# Antibody mutations against a sponge death domain protein

The binder, an antibody Fv, covers a mostly helical surface of a death domain-containing protein from Amphimedon queenslandica. There, segments from both ends of the target sequence bring arginines and lysines together around a small hydrophobic patch. Every structure and outcome here is computed, so effects on binding, however reasonable, remain unmeasured predictions.

Target: PLLEKSPQKGDLHRLFKGSSSHYSTIGIALGVEVNDLLHSPLSASDKLILVFERWIESDNDVTWRNILEVCEDYPKELGKTKSDVEGFLSSDRARRKY

Starting design: VH: EVQLQQFGAELVKPGASVKISCKASGYSSDDYIMDWVKQSHGKSLEWIGDINFKKVNKVYNQKFKGKATLTVDKSSSTAYMELRSLTSEDTAIYYCARDDWIGIEHWGQGTSVTVSS VL: DIVMTQSPSSLSVSAGEKVTMSCKSSQSLNGGNFPAFGYAWYQQKPGQPPKLLISGVSIRESGVPDRFTGSGSGTDFTLTISSVQAEDLAVYYCQNNWNLIRTFGAGTKLELK

A model of the two together, with the target as the first chain:
């Protein structure tokens, strides 16, 4: 039921904090532009925030299901993050918020 | 950047009520949850409850049901907590704080409520 | 309600020493649907509001120095400060973040000798 809800940017950032070095892979998988970030002096964490902002503001289907699909496609890079997302979505706190 | 503004002190008499405010700024939406926490002098923290700004639903610690009432005014981004039937046991610092599922992330400076005759 | 029991109630140490403080919950905080984030530590310096220090058992919040380390699982959790500095003087609270009804431990006060 929460899989079809639209993630909030802050929740994505917290869940993906340990995966921020993969911002480019995540962005490409989500269908958003990342080329301008490759040479940016921003931290990896700040770049990932921008990726999620662009995705959420896009015309894409913005759902937790899409997030889990991205994590499933990159198990070595995002396996722990997938587990954290699944844990969050199963929690009473996610149900309270979403 | 999130900021939570609370006023510093309220002096009230036993039996009265007090309504304290917490004005939020730096938020980008109405779908945040605000926590309220009591801290008596030299004591631990007691979670009073929370209120969701967007859904306007509330969860209370059972200890504070009937004592505390949480409300929000979305147009001013302000949360309120009313404490009724005040006694000396209600003398404490009361914090508002931004709720997050990982914990209580951003705290106001607290409002000191003193109940004395 | 989940009871959070902290020990010791206070610590008096010299600057540069390693300290470890304990928090035990009355129920497992990582045996359910969200085990990674059922737990938090807060630092409260005199005259200040509490500050979220550690989330998700071991995740340092922004601006928290590397000397702070959270660890544990199930019912037993610890906060370790590898080399105590003067600015670390505070009361440290653990907190049940597992269910919607949040409960805090009684705190561990860290003092310098």
């Amino acid at each position: 039921p929460l899989l079809e809800k639209s993630p909030q940017k802050g929740d994505l950032h917290r869940l993906f904090k340990g995966s921020s070095s993969h911002y480019s892979t995540i962005g490409i998988a989500l269908g958003v532009e990342v080329n301008d970030l490759l040479h940016s002096p921003l931290s990896a964490s700040d770049k990932l925030i921008l990726v999620f902002e662009r995705w959420i503001e896009s015309d894409n289907d913005v759902t937790w299901r899409n997030i889990l699909e991205v994590c499933e496609d990159y198990p070595k890079e995002l396996g722990k993050t997938k587990s954290d997302v699944e844990g969050f979505l199963s929690s009473d706190r996610a149900r309270r918020k979403y | 950047e999130v900021q939570l503004q609370q006023f510093g002190a309220e002096l009230v008499k036993p039996g009265a009520s007090v309504k304290i405010s917490c004005k939020a700024s730096g938020y980008s939406s109405d779908d945040y949850i605000m926590d309220w926490v009591k801290q008596s002098h030299g004591k631990s923290l007691e979670w009073i409850g929370d209120i969701n700004f967007k859904k306007v639903n509330k969860v209370y610690n059972q200890k504070f049901k009937g004592k505390a009432t949480l409300t929000v005014d979305k147009s001013s981004s302000t949360a309120y907590m009313e404490l009724r039937s005040l006694t000396s046991e209600d003398t404490a610092i009361y914090y508002c704080a931004r709720d997050d599922w990982i914990g209580i992330e951003h705290w106001g400076q607290g409002t000191s409520v003193t109940v004395s005759s | 309600d989940i009871v959070m029991t902290q020990s010791p109630s206070s610590l008096s140490v010299s600057a540069g020493e390693k300290v470890t403080m304990s928090c035990k919950s009355s129920q497992s905080l990582n045996g359910g649907n969200f085990p990674a984030f059922g737990y938090a530590w807060y630092q409260q310096k005199p005259g200040q509001p509490p500050k979220l220090l550690i989330s998700g058992v071991s995740i340092r919040e922004s601006g928290v120095p590397d000397r702070f380390t959270g660890s544990g699982s199930g019912t037993d959790f610890t906060l370790t400060i590898s080399s105590v500095q003067a600015e670390d003087l505070a009361v440290y609270y653990c907190q049940n973040n597992w269910n919607l009804i949040r409960t805090f431990g009684a705190g561990t006060k860290l003092e310098l000798k």

Binder residues are marked HC (heavy chain) or LC (light chain) and numbered sequentially along each chain; unmarked residues are the target's. The starting design is the first running best.

## HC Asp99→Leu and LC Trp98→Tyr

HC Asp99 in CDR-H3 grazes Arg93, while LC Trp98 in CDR-L3 has no stable target contact. With both mutated, the design ranks far lower. No reliable pose emerges, and the mutations' effects cannot be separated.

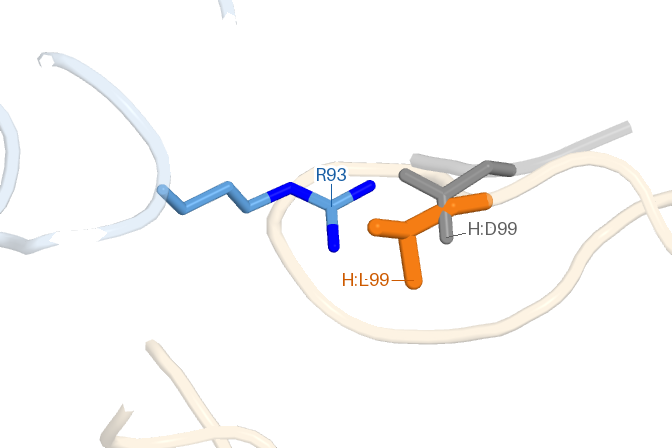
HC Asp99→Leu near Arg93, with the old side chain gray, the new one orange and target residues blue. Only one of the repeated predictions is pictured each time, with dashes for its possible hydrogen bonds; the text follows the consensus of the predictions, so the two can differ.

## HC Asp99→Leu

The same mutation beside Arg93 is now made alone. The design ranks lower, again without a reliable pose. Despite the faint contact, a negative charge probably suits this basic neighborhood better than leucine does.

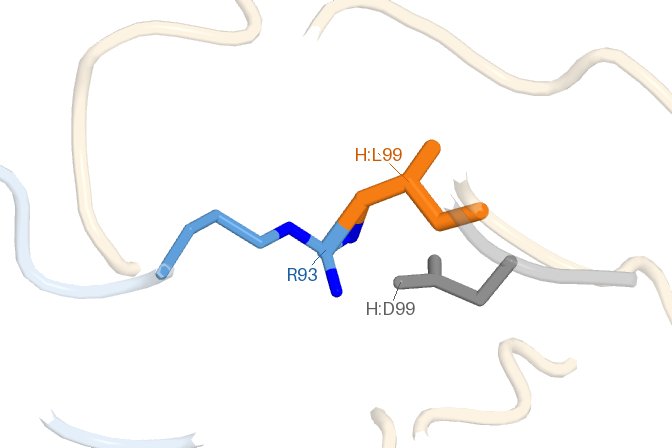
HC Asp99→Leu beside Arg93.

## HC Asp100→Asn and LC Asn97→Lys

HC Asp100 forms a salt bridge with Arg14 but lies near the similarly charged Asp11; LC Asn97 hydrogen-bonds to Arg93. This design ranks far below the running best, and its pose is uncertain. Both mutations make the binder more positive opposite arginines, a plausible shared cost.

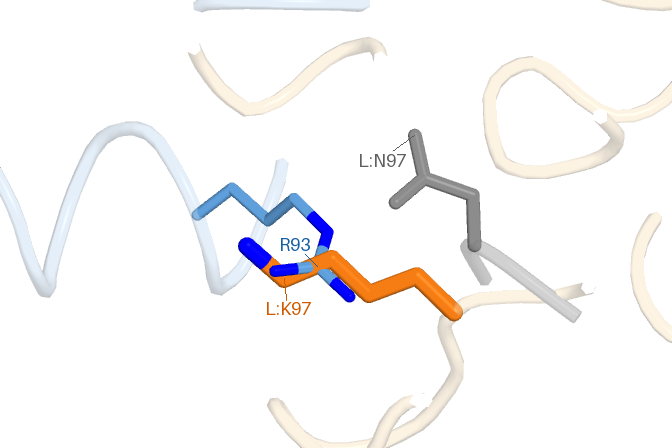
LC Asn97→Lys near Arg93, overlaid on the earlier design's pose.

## HC Trp101→Leu and LC Phe34→Ala

HC Trp101 hydrogen-bonds to Asp11 and rests against it, Arg14, Leu15, Phe88 and Arg93. LC Phe34 in CDR-L1 covers Gly87, Phe88 and Ser91. The pair ranks higher and becomes the running best.

HC Leu101 touches Asp11 and Phe88, while LC Ala34 loses contact. HC Asp99 gains a salt bridge with Arg93, and LC Phe37 reaches Leu15 and Phe88. Less bulk may let neighboring residues settle in, though neither mutation can claim the credit alone.

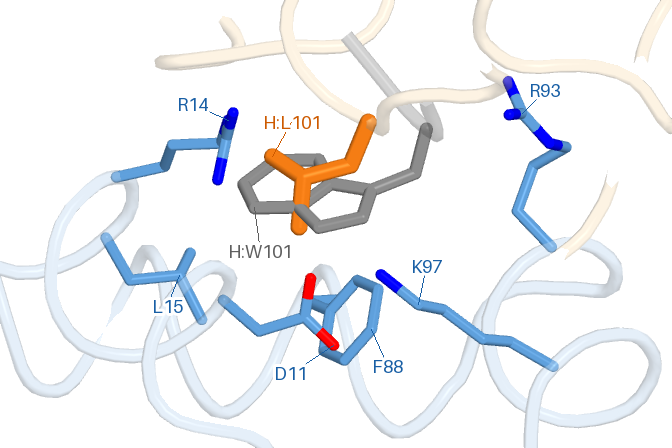
HC Trp101→Leu among Asp11, Arg14, Leu15, Phe88, Arg93 and Lys97.

## LC Arg102→Trp

LC Arg102 in CDR-L3 lies against Arg93, although both are positive. Tryptophan here ranks lower. It keeps the contact and removes the like-charge pairing, so the contacts do not explain the drop.

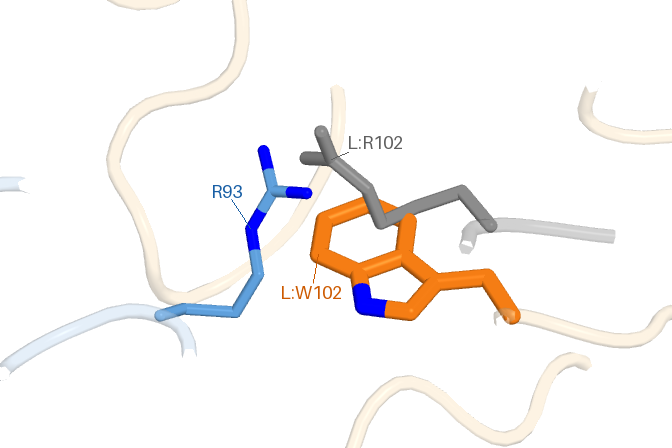
LC Arg102→Trp next to Arg93.

## HC Ile104→Phe

HC Ile104 in CDR-H3 makes no lasting target contact. With phenylalanine the design ranks higher, and the mutation is carried forward. The ring does not engage the target either, but new backbone hydrogen bonds join HC Asp100 to Arg14 and HC Leu101 to Arg93. It may work by shaping the loop.

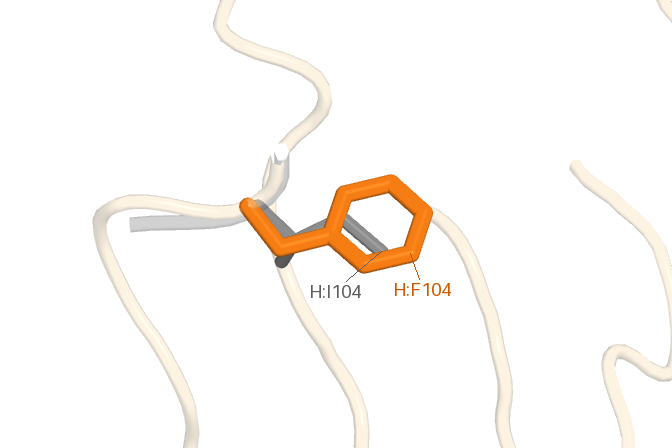
HC Ile104→Phe, with no target residue near enough to draw.

## LC Arg102→Val

LC Arg102, still against Arg93, is now shortened. The design ranks far lower. Valine loses the contact, and hydrogen bonds from HC Asn57 to Arg96 and HC Asp100 to Arg14 disappear. Together with the tryptophan result, this suggests that arginine's reach and polar tip matter more than its repulsion.

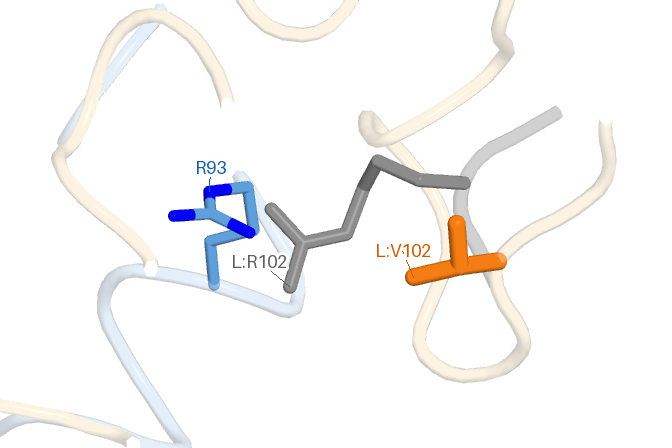
LC Arg102→Val beside Arg93.

## HC Lys55→Gly and HC Leu101→Met

HC Lys55 in CDR-H2 hydrogen-bonds to the backbone of Tyr98. HC Leu101 now nestles among Asp11, Arg14, Leu15 and Phe88. Together the mutations rank far lower. Methionine preserves leucine's contacts while glycine gives up the Tyr98 bond, which casts suspicion on the glycine without clearing the methionine.

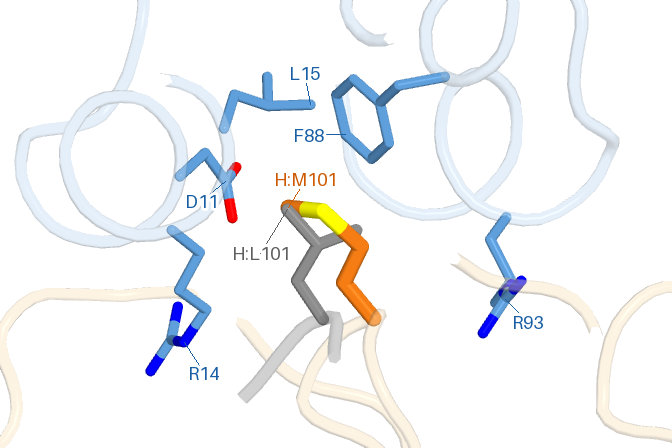
HC Leu101→Met among Asp11, Arg14, Leu15, Phe88 and Arg93.

## HC Leu101→Val

HC Leu101, seated on that same patch, is mutated alone. The result ranks far below the running best. Valine no longer reaches Asp11, and the HC Asp100 backbone bond shifts from Arg14 to Arg93. A shorter, beta-branched side chain probably fits the site less well.

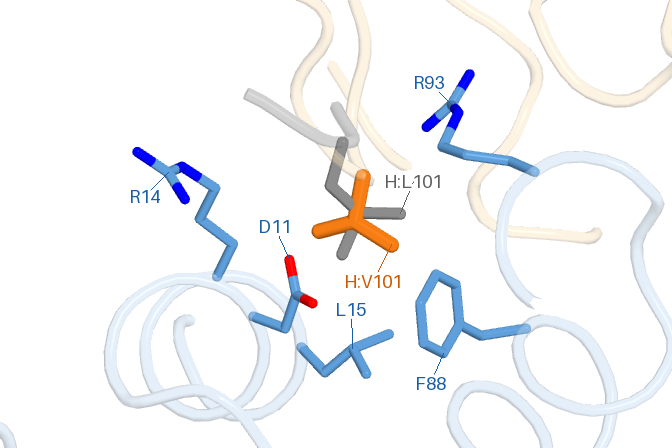
HC Leu101→Val with Asp11, Arg14, Leu15, Phe88 and Arg93.

## HC Tyr27→Ser and LC Leu100→Tyr

HC Tyr27 has no persistent target contact, whereas LC Leu100 lies across Asp92, Arg93 and Arg96. The design ranks much lower. LC Tyr100 keeps Asp92 and Arg96 but loses Arg93, as does LC Arg102. The ring may fit poorly, or the serine may loosen CDR-H1.

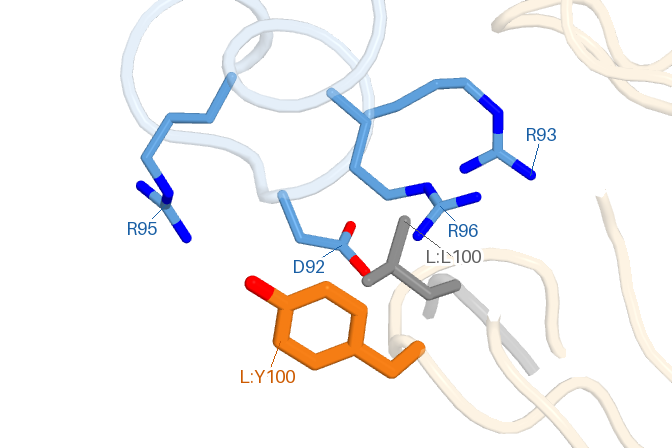
LC Leu100→Tyr near Asp92, Arg93, Arg95 and Arg96.

## LC Glu61→Tyr

LC Glu61 in CDR-L2, originally paired with Arg14, now forms a salt bridge with Lys17. Tyrosine ranks far lower. It finds no stable partner, and the CDR-H3 backbone bonds to Arg14 and Arg93 vanish. The acid likely anchors this edge of the interface.

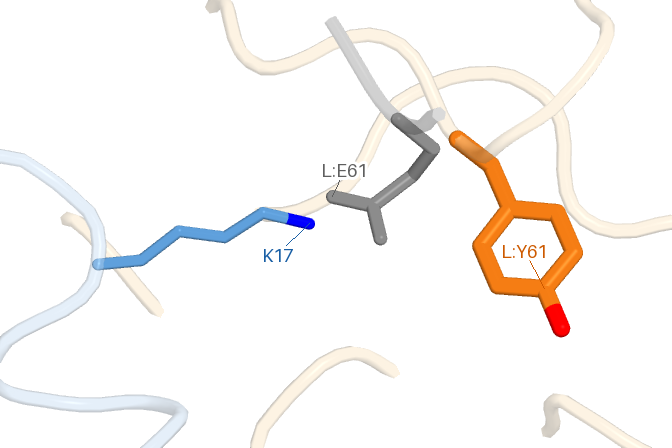
LC Glu61→Tyr beside Lys17.

## HC Ile33→Val and HC Asn52→Glu

HC Ile33 leans on Arg96 and Lys97, which HC Asn52 only brushes. The combination ranks far lower. Glutamate gains a salt bridge with Arg96, but valine loses contact, and hydrogen bonds from HC Lys55 to Tyr98 and HC Asn57 to Arg96 break. The added charge apparently cannot offset these losses; which mutation causes them is unresolved.

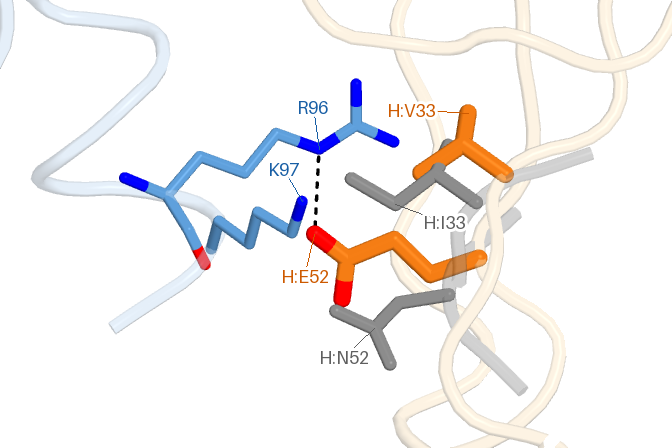
HC Asn52→Glu and HC Ile33→Val near Arg96 and Lys97.

## HC Ser29→Ile

HC Ser29 in CDR-H1 just skims Lys9. The isoleucine design ranks higher and takes over as the running best. Isoleucine has no steady target contact, but HC Asp31 now rests on Gln8 and makes a backbone hydrogen bond to Lys97, while HC Asp30 releases Gly10. A shift in the loop is the likely explanation.

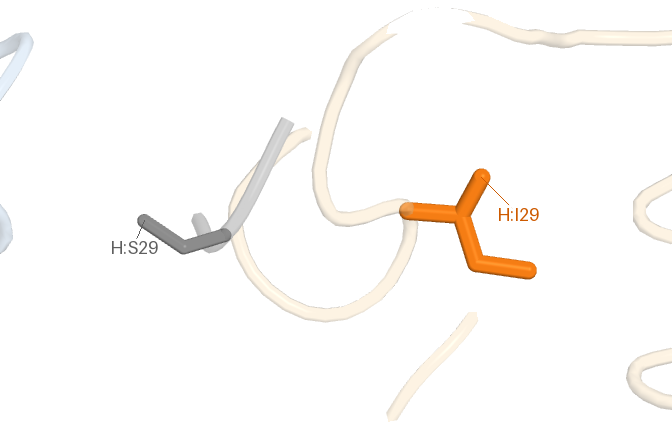
HC Ser29→Ile, with the old binder overlaid on the new pose and no target residue near enough to draw.

## HC Asn57→Asp

HC Asn57 hydrogen-bonds to Arg96 through both backbone and side chain. Aspartate ranks about level with the running best and is not kept. The backbone bond persists and the side-chain bond becomes a salt bridge, perhaps adding little because HC Asp50 already pairs with Arg96.

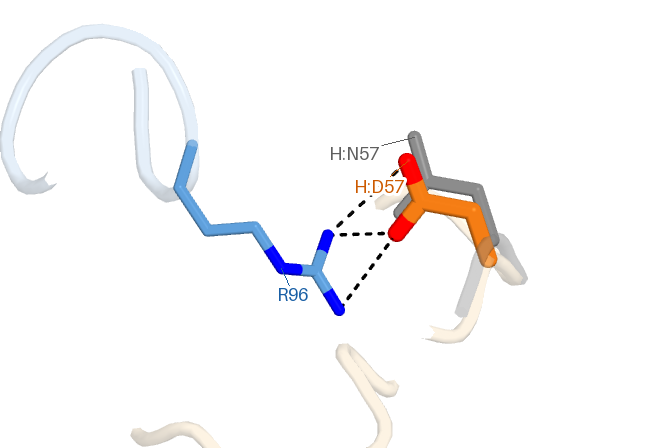
HC Asn57→Asp beside Arg96.

## HC Gly103→Tyr and LC Trp98→Tyr

HC Gly103 has no regular target contact, and LC Trp98 by now covers Gly87 and Ser91. This design ranks lower. HC Tyr103 meets Arg14, while LC Tyr98 touches Ser91 and hydrogen-bonds to Ser90. Although Arg93 gains salt bridges, HC Asp100 loses its packing and backbone bond with Arg14. Crowding there is one possible cause, but neither mutation is isolated.

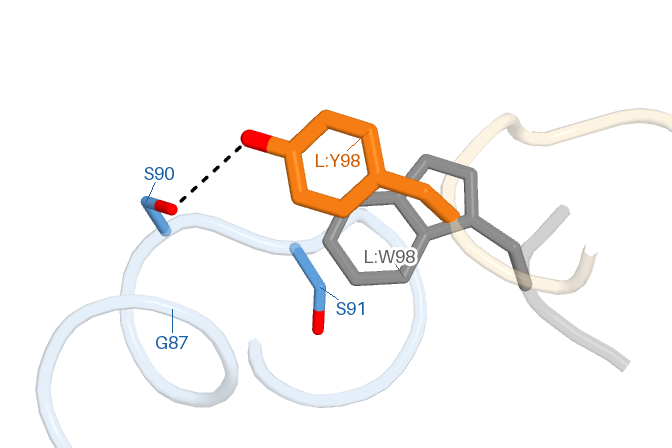
LC Trp98→Tyr near Gly87, Ser90 and Ser91.

## HC Asp99→Leu

HC Asp99 now forms a salt bridge with Arg93. This time leucine ranks far lower, and no dependable pose is found. The drop is larger than when this mutation was first made alone, plausibly because there is now an ion pair to lose.

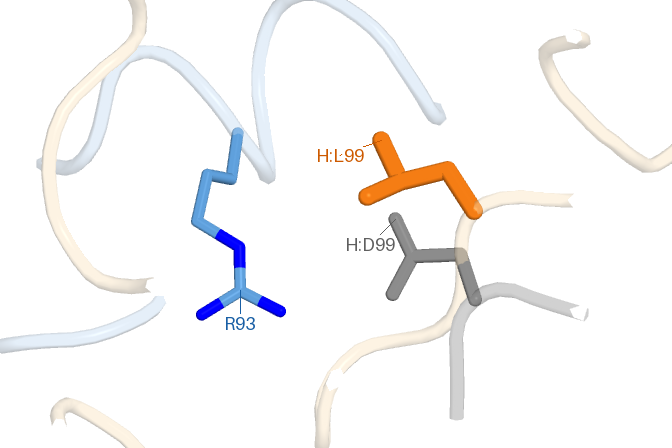
HC Asp99→Leu next to Arg93.

## The resulting design and the target's preferences

The best design overall carries HC Ser29→Ile, HC Trp101→Leu, HC Ile104→Phe and LC Phe34→Ala. It ranks far higher than the start, with a confidently predicted interface.

Final design: VH: EVQLQQFGAELVKPGASVKISCKASGYSIDDYIMDWVKQSHGKSLEWIGDINFKKVNKVYNQKFKGKATLTVDKSSSTAYMELRSLTSEDTAIYYCARDDLIGFEHWGQGTSVTVSS VL: DIVMTQSPSSLSVSAGEKVTMSCKSSQSLNGGNAPAFGYAWYQQKPGQPPKLLISGVSIRESGVPDRFTGSGSGTDFTLTISSVQAEDLAVYYCQNNWNLIRTFGAGTKLELK

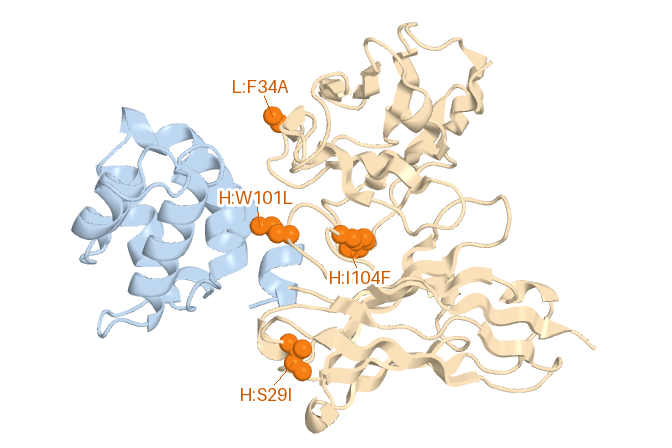
The whole final complex, with the target pale blue, the binder pale orange and side chains changed from the start as orange spheres.

The predictions favor acids facing the target's basic residues: HC Asp99 at Arg93 and LC Glu61 at Lys17 have the most direct support. HC Asp100 and HC Glu105 also pair with Arg14, and HC Asp50 with Arg96, where HC position 57 accepts asparagine or aspartate. On the Leu15 and Phe88 patch, the models prefer a medium-sized hydrophobe, HC Leu101, introduced together with the small LC Ala34. Bulkier hydrophobes at HC positions 29 and 104 appear to help indirectly.

The predictions argue against replacing HC Asp99 or LC Glu61 with uncharged bulk, shortening HC Leu101, or removing LC Arg102 merely because it faces another arginine. On weaker evidence from paired mutations, they also favor keeping the packing of HC Ile33 and LC Leu100 around Arg96, and the hydrogen bonds from HC Lys55 to Tyr98 and LC Asn97 to Arg93.